# Reshaping a minibinder against a fungal lipase-type protein

The target is a fungal lipase-type domain-containing protein from Diaporthales: MKIFPALLFLAPAFAALAPPPGNTPIHAIEPGHTVTEPPQVEARGVGVNSEEFSNFKLYAQYAGASYCNPVAGKPVYCRGDICPAGRGSNATILSTFHGIETDVRGFIVADSTAQEIVVSVRGSMSLVSWIGDVIWAHESSSICEGCWAHFGFLYAYHEIASSVNTSLASAIRLFPSYKITVTGHSLGGAVATLLGMHVRDAGHDADIYTYGSPRVGNEALARHITNQPGSNYRVTHLADAVARLPPMQLGFRHTSPEYWLGDGHPRTVDYDAADVVVCKGYYNADCNSGAPWWLVDLTSHFYYLVAISHCGEDTARLSLDAVAGAADGPVNGTTATNSTTEGLDPAVADNVAMQAKLDQAYASALAAAEGEVAVVF

The starting design is a 68-residue minibinder: MFFKYVKDLAEEIMDNDYTKKEIRKLYDKSVEDFKKDFFKEYDKDDPLNKEFLEFLLNFMKKIFKDVL

The two are predicted to dock like this:
């Protein structure tokens, strides 16, 4: 005889992945923000300085290198423009780390040209289905009062925390004058944000550079990270859908400021410092999050000053492209260059648009049901 | 490994007609078995691994709160 109450316990978790009916405006607006308070957006052409922009490009390349199967004891290797130019043996990988359950990965490198220790975090696609938009859990932590983060990003952070702490301590002893930078793209950017926060809490001066990072936690967490010593460079691109998840209606907020690459087309990488739009605040509808749900795209997610996630494409495919570099046939433009980052199948593009639409409807219904913790498995 | 423990416990509870006391015993057993497997992979003397275990166990408690 089956226990009906136990079935109901787990069924609601799976039902929470379905679009809920109805709308209720419980907290569409953060405390301290009003509908009539416009987000701060600097005028177009008010950019970043040349040093900041050069660093945006450098750490986009380090974030991209995490996709390139890094090997401890070897230089950072990558293909084309996704590697820090001219580093070679001056960027030696000190260690790698791997979270087994989440498949989060990354490396720690000593860059003797920049005189920096760089921690680069790679996200994983295996997390997407179970850390989706419905689970948010936090611990009341000694780090900050009232702070919480997405359960999946905390899980990934916790899996790598001991390994990274040990390896980073060793790197600091070897290179005590080097600066520390933590970087990541996509889900790796979210984990890099949490990791950078903990590195700062341990007493190290660390900068955080992220590219297409989703929202990590609540406003209290975002305020804490923003106000820690060290700089926060959260880069976004056009209508990148990933940077809008989880939705703000679930209480998620971004760190401030946002550095938005808001011009060109989804594959544009050729930006200047003056092209960067700076949006301030933990909610700002004038940068990436200003796009309607039907204009969000995934292509922009894979182009952050470089083709940031293209590393690890089939070596044979790249060799064919090189041979066919003057190509007269379909290889030249249509087929073997497709990666997880390009050439979206129309069905995939429709899925992304549907998820963004469902996410907006879901966020509205969850805001109506606030005060309940939705746990999904 | 963590989600396997959660799934296996949830299915055992759902597929059978246990009392609350019996469910508590199953839960406590699952937690103890999970801790043993966890410490095969993670050094038990590292405070960061203790933090990780606490995080996982708090989440498991939230999942099973209403049947315990």

The site is largely helical, with target Trp130, Phe151, Leu154 and Tyr155 offering a hydrophobic surface beside the more polar His158, Glu159, Ser162 and Asn165. The binder meets it mainly through helices 1 and 3. All structures and effects described here are computed, from models judged at the interface, and none is measured.

## 1. M1R, F55Y and I63L

What happens with M1R at the binder's N-terminus, plus F55Y and I63L in helix 3?

Prediction: The calculation strongly disfavors the set. Binder Met1 originally makes a backbone hydrogen bond to target Glu101, binder Phe55 nestles among target Glu139, Phe151, Leu154, Tyr155 and His158, and binder Ile63 has no steady partner. A hydroxyl may suit the crowded position 55 poorly, but the variant cannot be placed reliably.

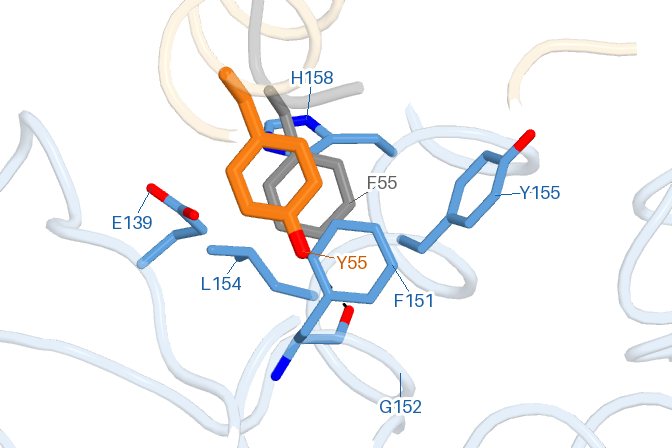
F55Y near target Phe151, Tyr155 and His158, with the old side chain gray, the new one orange and target residues blue. Each close-up shows one of several predicted models, with close polar atoms joined by dashes; the text goes by what most predictions agree on, which may be fewer bonds.

## 2. M14E

How does a negative charge in helix 1, M14E, fare?

Prediction: It is predicted to be tolerated, without gain. Binder Met14 rests on target Leu10. In a shifted pose, Glu14 hydrogen-bonds to the backbone of target Ile3 and Phe4, and joins binder Ala10 against Phe4. The exchange appears even, and the starting design stays.

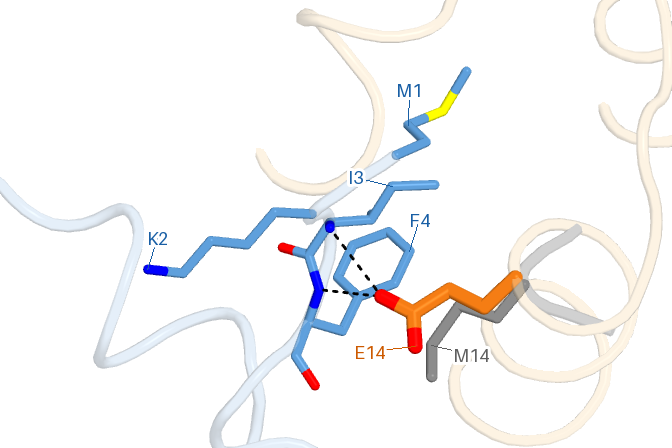
M14E beside target Ile3 and Phe4, with the old binder laid onto the new pose.

## 3. F3M, F55A and F59L

What if three rings give way, through F3M in helix 1 and F55A and F59L in helix 3?

Prediction: Affinity is expected to fall sharply. Binder Phe3 lies against target Trp130, Phe151 and Tyr155, and binder Phe55 and Phe59 also reach Phe151. No dependable pose remains, plausibly because so much aromatic packing disappears together.

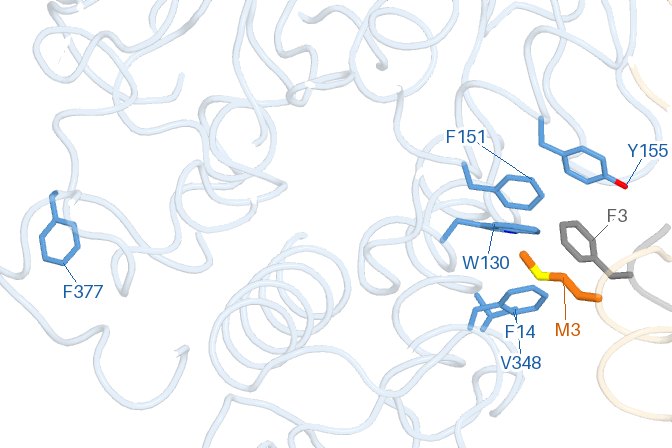
F3M with target Trp130, Phe151 and Tyr155.

## 4. Y42F

Does removing a hydroxyl from a binder loop, Y42F, matter?

Prediction: The calculation disfavors it. Binder Tyr42 only grazes target Glu159, yet the variant's placement becomes uncertain. So faint a contact does not explain the result.

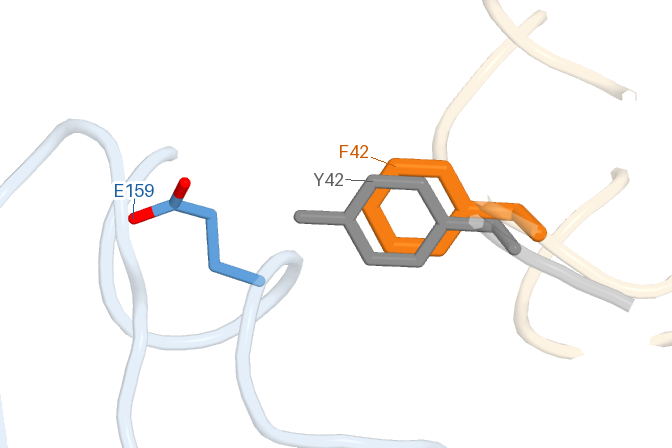
Y42F beside target Glu159.

## 5. L48F, F52L and F59I

What comes of rearranging helix 3's hydrophobic side chains with L48F, F52L and F59I?

Prediction: This is predicted to destabilize the complex greatly. Binder Leu48 sits against target Ala161, Ser162 and Asn165, binder Phe52 against target Tyr155, His158 and Glu159, and binder Phe59 against target Phe151. The variant finds no convincing pose, suggesting that shape matters as well as hydrophobicity.

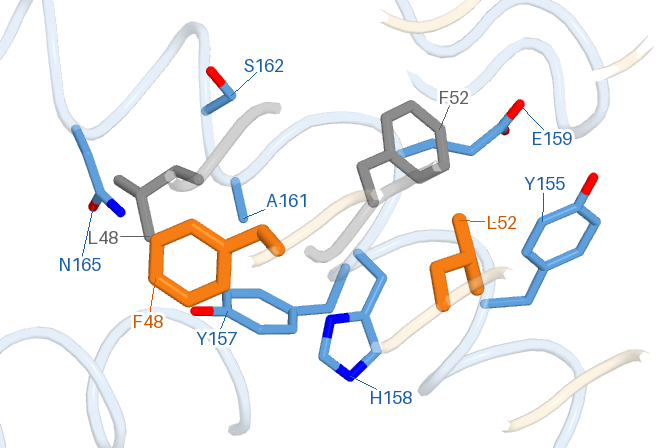
L48F and F52L along target Tyr155, His158, Glu159, Ala161, Ser162 and Asn165.

## 6. F2L, F3D and M14G

How does helix 1 take F2L, F3D and M14G?

Prediction: The trio is expected to reduce affinity. It removes the binder's Phe2 ring from target Tyr155, its Phe3 ring from the aromatic cluster and its Met14 side chain from target Leu10. The new contacts are uncertain, but aspartate is costly to bury and glycine may loosen the helix.

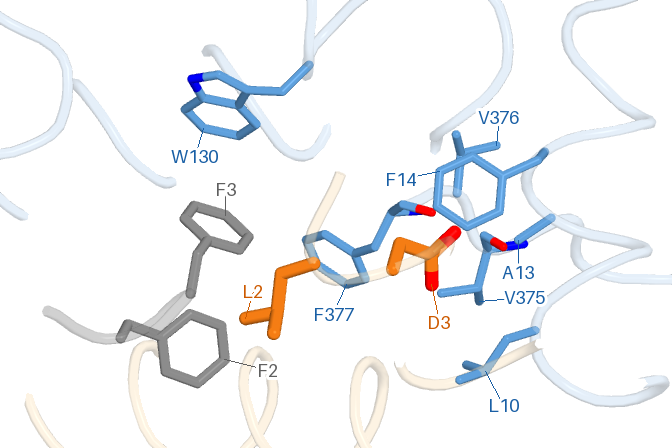
F3D and F2L near target Phe14 and Trp130, with the variant laid onto the earlier pose.

## 7. M14F

What about an aromatic ring in helix 1, M14F?

Prediction: Computed affinity is essentially unchanged. Binder Phe14 gives up methionine's contact with target Leu10 and finds no steady replacement, while binder Phe59 picks up target Leu17. The Leu10 contact seems dispensable, and the mutation is not kept.

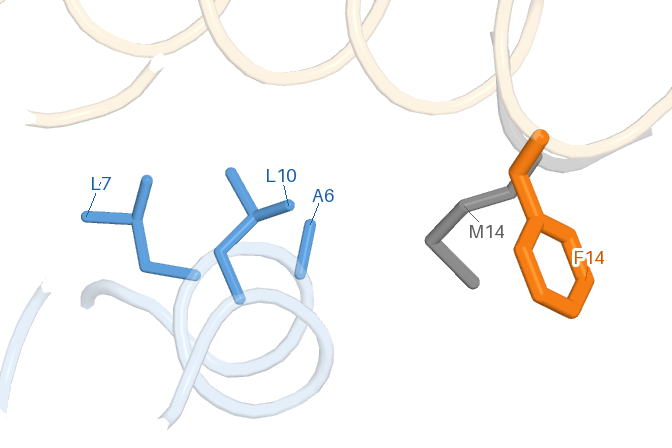
M14F near target Ala6, Leu7 and Leu10.

## 8. I13M, F52Y and V67F

Where do I13M in helix 1 and F52Y and V67F in helix 3 lead?

Prediction: They are predicted to be damaging. Binder Ile13 has no lasting contact, and binder Val67 touches target Phe9. The hydroxyl added near target His158 or the bulk at binder position 67 could interfere, but there is no trustworthy pose to check.

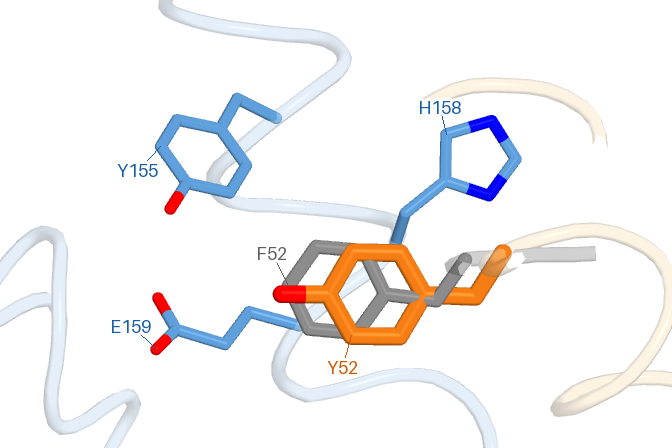
F52Y with target Tyr155, His158 and Glu159.

## 9. I13V, F52L and D66P

And I13V in helix 1, with F52L and D66P in helix 3?

Prediction: This combination is heavily disfavored by the calculation. Of these binder residues, only Phe52 steadily touches the target, and the variant has no clear placement. Losing that ring against target Tyr155 and His158 may be costly, though proline could also distort helix 3.

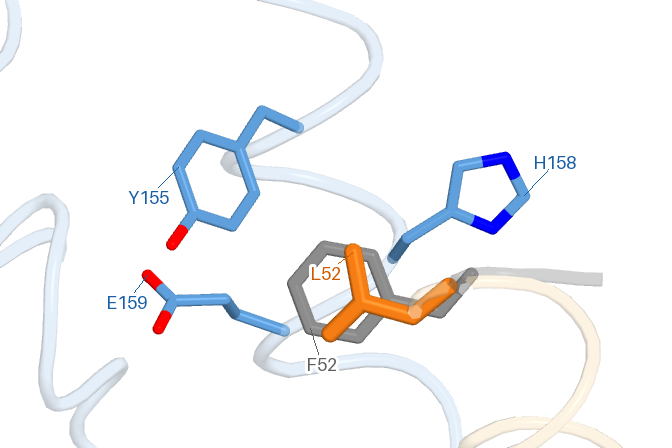
F52L with target Tyr155, His158 and Glu159.

## 10. F59A

What does F59A, trimming a helix 3 side chain to a methyl group, do?

Prediction: It is expected to enhance affinity. Binder Ala59 touches target Phe151 just as Phe59 does, so the contacts offer little explanation. Perhaps the smaller residue lets the helix settle more comfortably; the earlier leucine and isoleucine came with other mutations and cannot test this. The F59A variant becomes the best design so far.

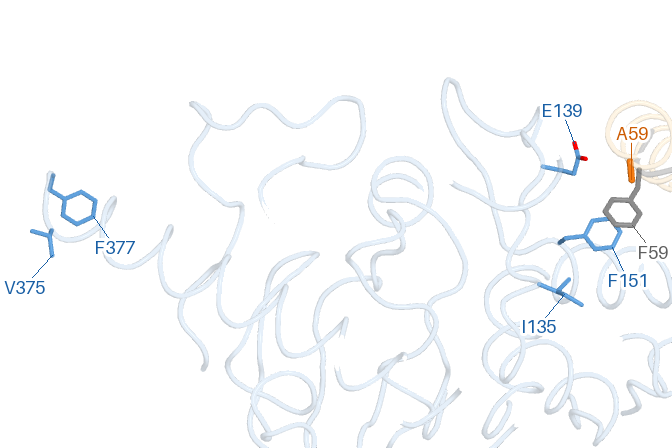
F59A near target Ile135, Glu139 and Phe151.

## 11. I63W

With Ala59 in place, how does I63W fare one turn along helix 3?

Prediction: It is predicted to destabilize the complex. Binder Trp63 reaches target Phe151, whereas Ile63 has no steady contact. An added contact need not help, and this large ring may crowd the neighboring packing.

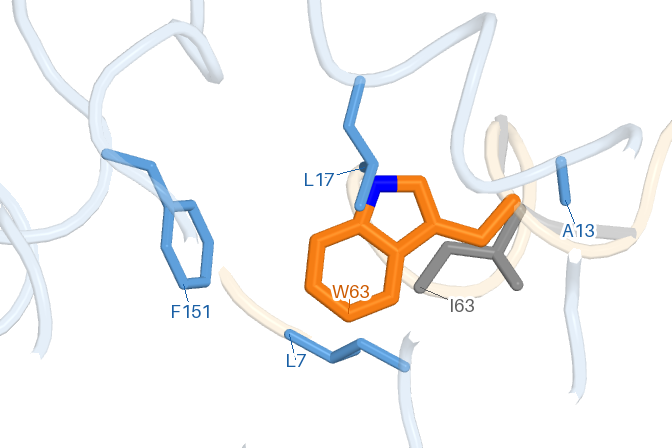
I63W near target Leu17 and Phe151.

## 12. D46T, F55Y and I63D

What follows from D46T in a loop, with F55Y and I63D in helix 3?

Prediction: The set is predicted to be severely damaging. Binder Asp46 hydrogen-bonds to target Ser162 beforehand, and no reliable arrangement emerges afterward. F55Y recurs from step 1, which casts suspicion on its hydroxyl without isolating it.

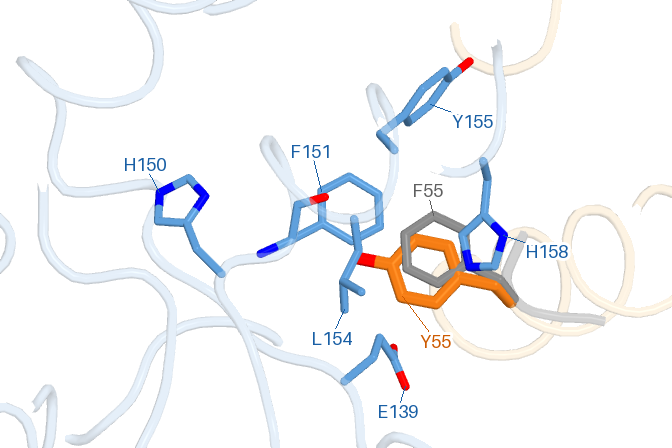
F55Y among target Glu139, Phe151, Leu154, Tyr155 and His158, with the variant laid onto the earlier pose.

## 13. F2W, M14E and L48Y

How do F2W and M14E in helix 1 combine with L48Y in helix 3?

Prediction: Together they are predicted to stabilize the complex greatly. Binder Trp2 keeps target Tyr155 and adds Phe151. Binder Tyr48 covers target Ala161, Ser162 and Asn165, as leucine does. Binder Met14, by now against target Phe9, becomes a glutamate against target Phe4. As the pose shifts, binder Phe3 leaves target Ile3, and binder Lys62 loses a hydrogen bond to the backbone of target His138.

Since M14E alone is neutral in step 2, the larger rings may supply the gain by filling the surface better, though neither is tested separately. All three mutations join F59A in the best design so far.

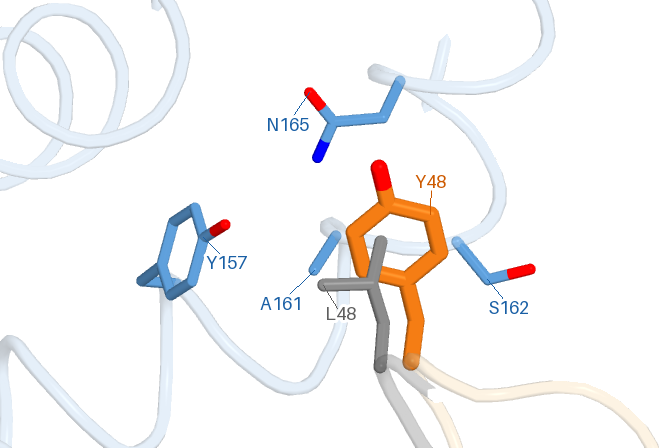
L48Y beside target Ala161, Ser162 and Asn165.

## 14. Y42K, F55M and L56V

What is the effect of Y42K in a loop, with F55M and L56V in helix 3?

Prediction: A large reduction in affinity is expected. In a different pose, binder Lys42 turns a glancing contact with target Glu159 into a salt bridge. However, binder Met55 keeps only target Phe151 from the ring's broad footprint, and binder Val56 loses leucine's hold on target Tyr155. The charge pair apparently cannot repay the lost packing.

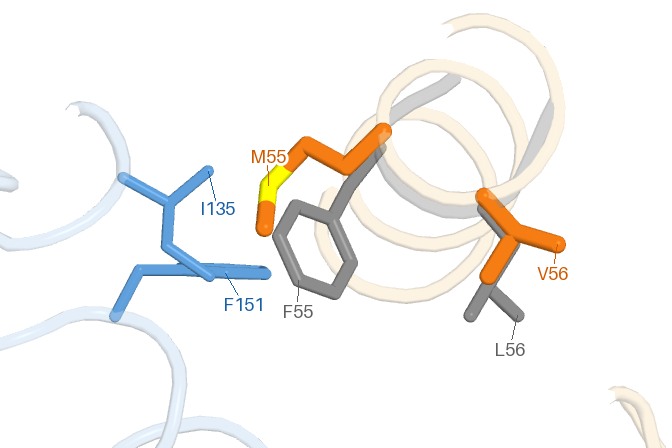
F55M and L56V near target Ile135 and Phe151, with the old binder laid onto the new pose.

## 15. E14D, L56D and I63V

What about E14D in helix 1, with L56D and I63V in helix 3?

Prediction: The calculation strongly disfavors them. Beforehand, binder Glu14 lies against target Phe4, binder Leu56 meets target Tyr155, and binder Ile63 lacks a steady partner. The variant's pose is unresolved, but a carboxylate at the hydrophobic position 56 is a plausible cause.

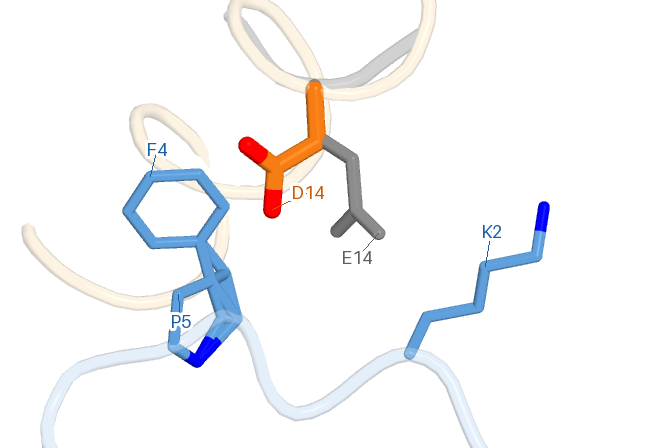
E14D near target Lys2, Phe4 and Pro5, with the variant laid onto the earlier pose.

## What this target wants from a binder

The best design overall, from step 13, carries F2W, M14E, L48Y and F59A, and the calculation favors it strongly over the start: MWFKYVKDLAEEIEDNDYTKKEIRKLYDKSVEDFKKDFFKEYDKDDPYNKEFLEFLLNAMKKIFKDVL

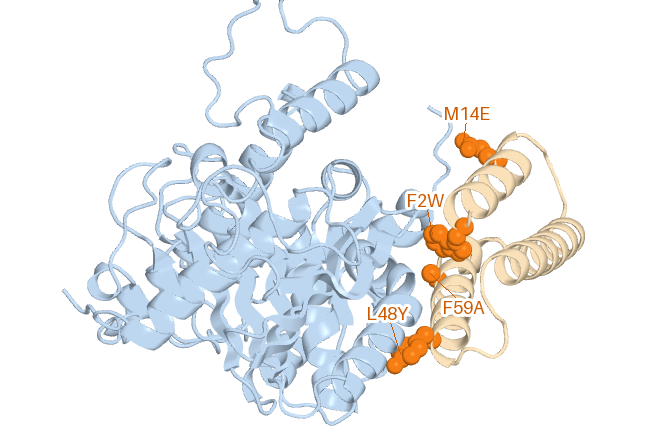
The final complex, with the target pale blue, the binder pale orange and the mutated side chains as orange spheres.

The predictions favor aromatic and hydrophobic packing around target Trp130, Phe151, Tyr155 and His158, supplied by binder Trp2, Phe3, Phe52, Phe55 and Leu56. Beside this core, they prefer alanine to phenylalanine at binder position 59. Binder Tyr48, facing target Ala161, Ser162 and Asn165, is favored together with Trp2 and Glu14, although position 14 alone accepts quite different side chains. Polar links complete the modelled interface, from binder Met1's backbone to target Glu101, binder Asp46 to target Ser162, and binder Lys62 to target Glu139.

The predictions argue against tryptophan at binder position 63 and phenylalanine at 42. With less certainty, because those mutations come in groups, they also discourage shrinking or hydroxylating binder Phe52 and Phe55, or putting a charge at binder positions 3 and 56.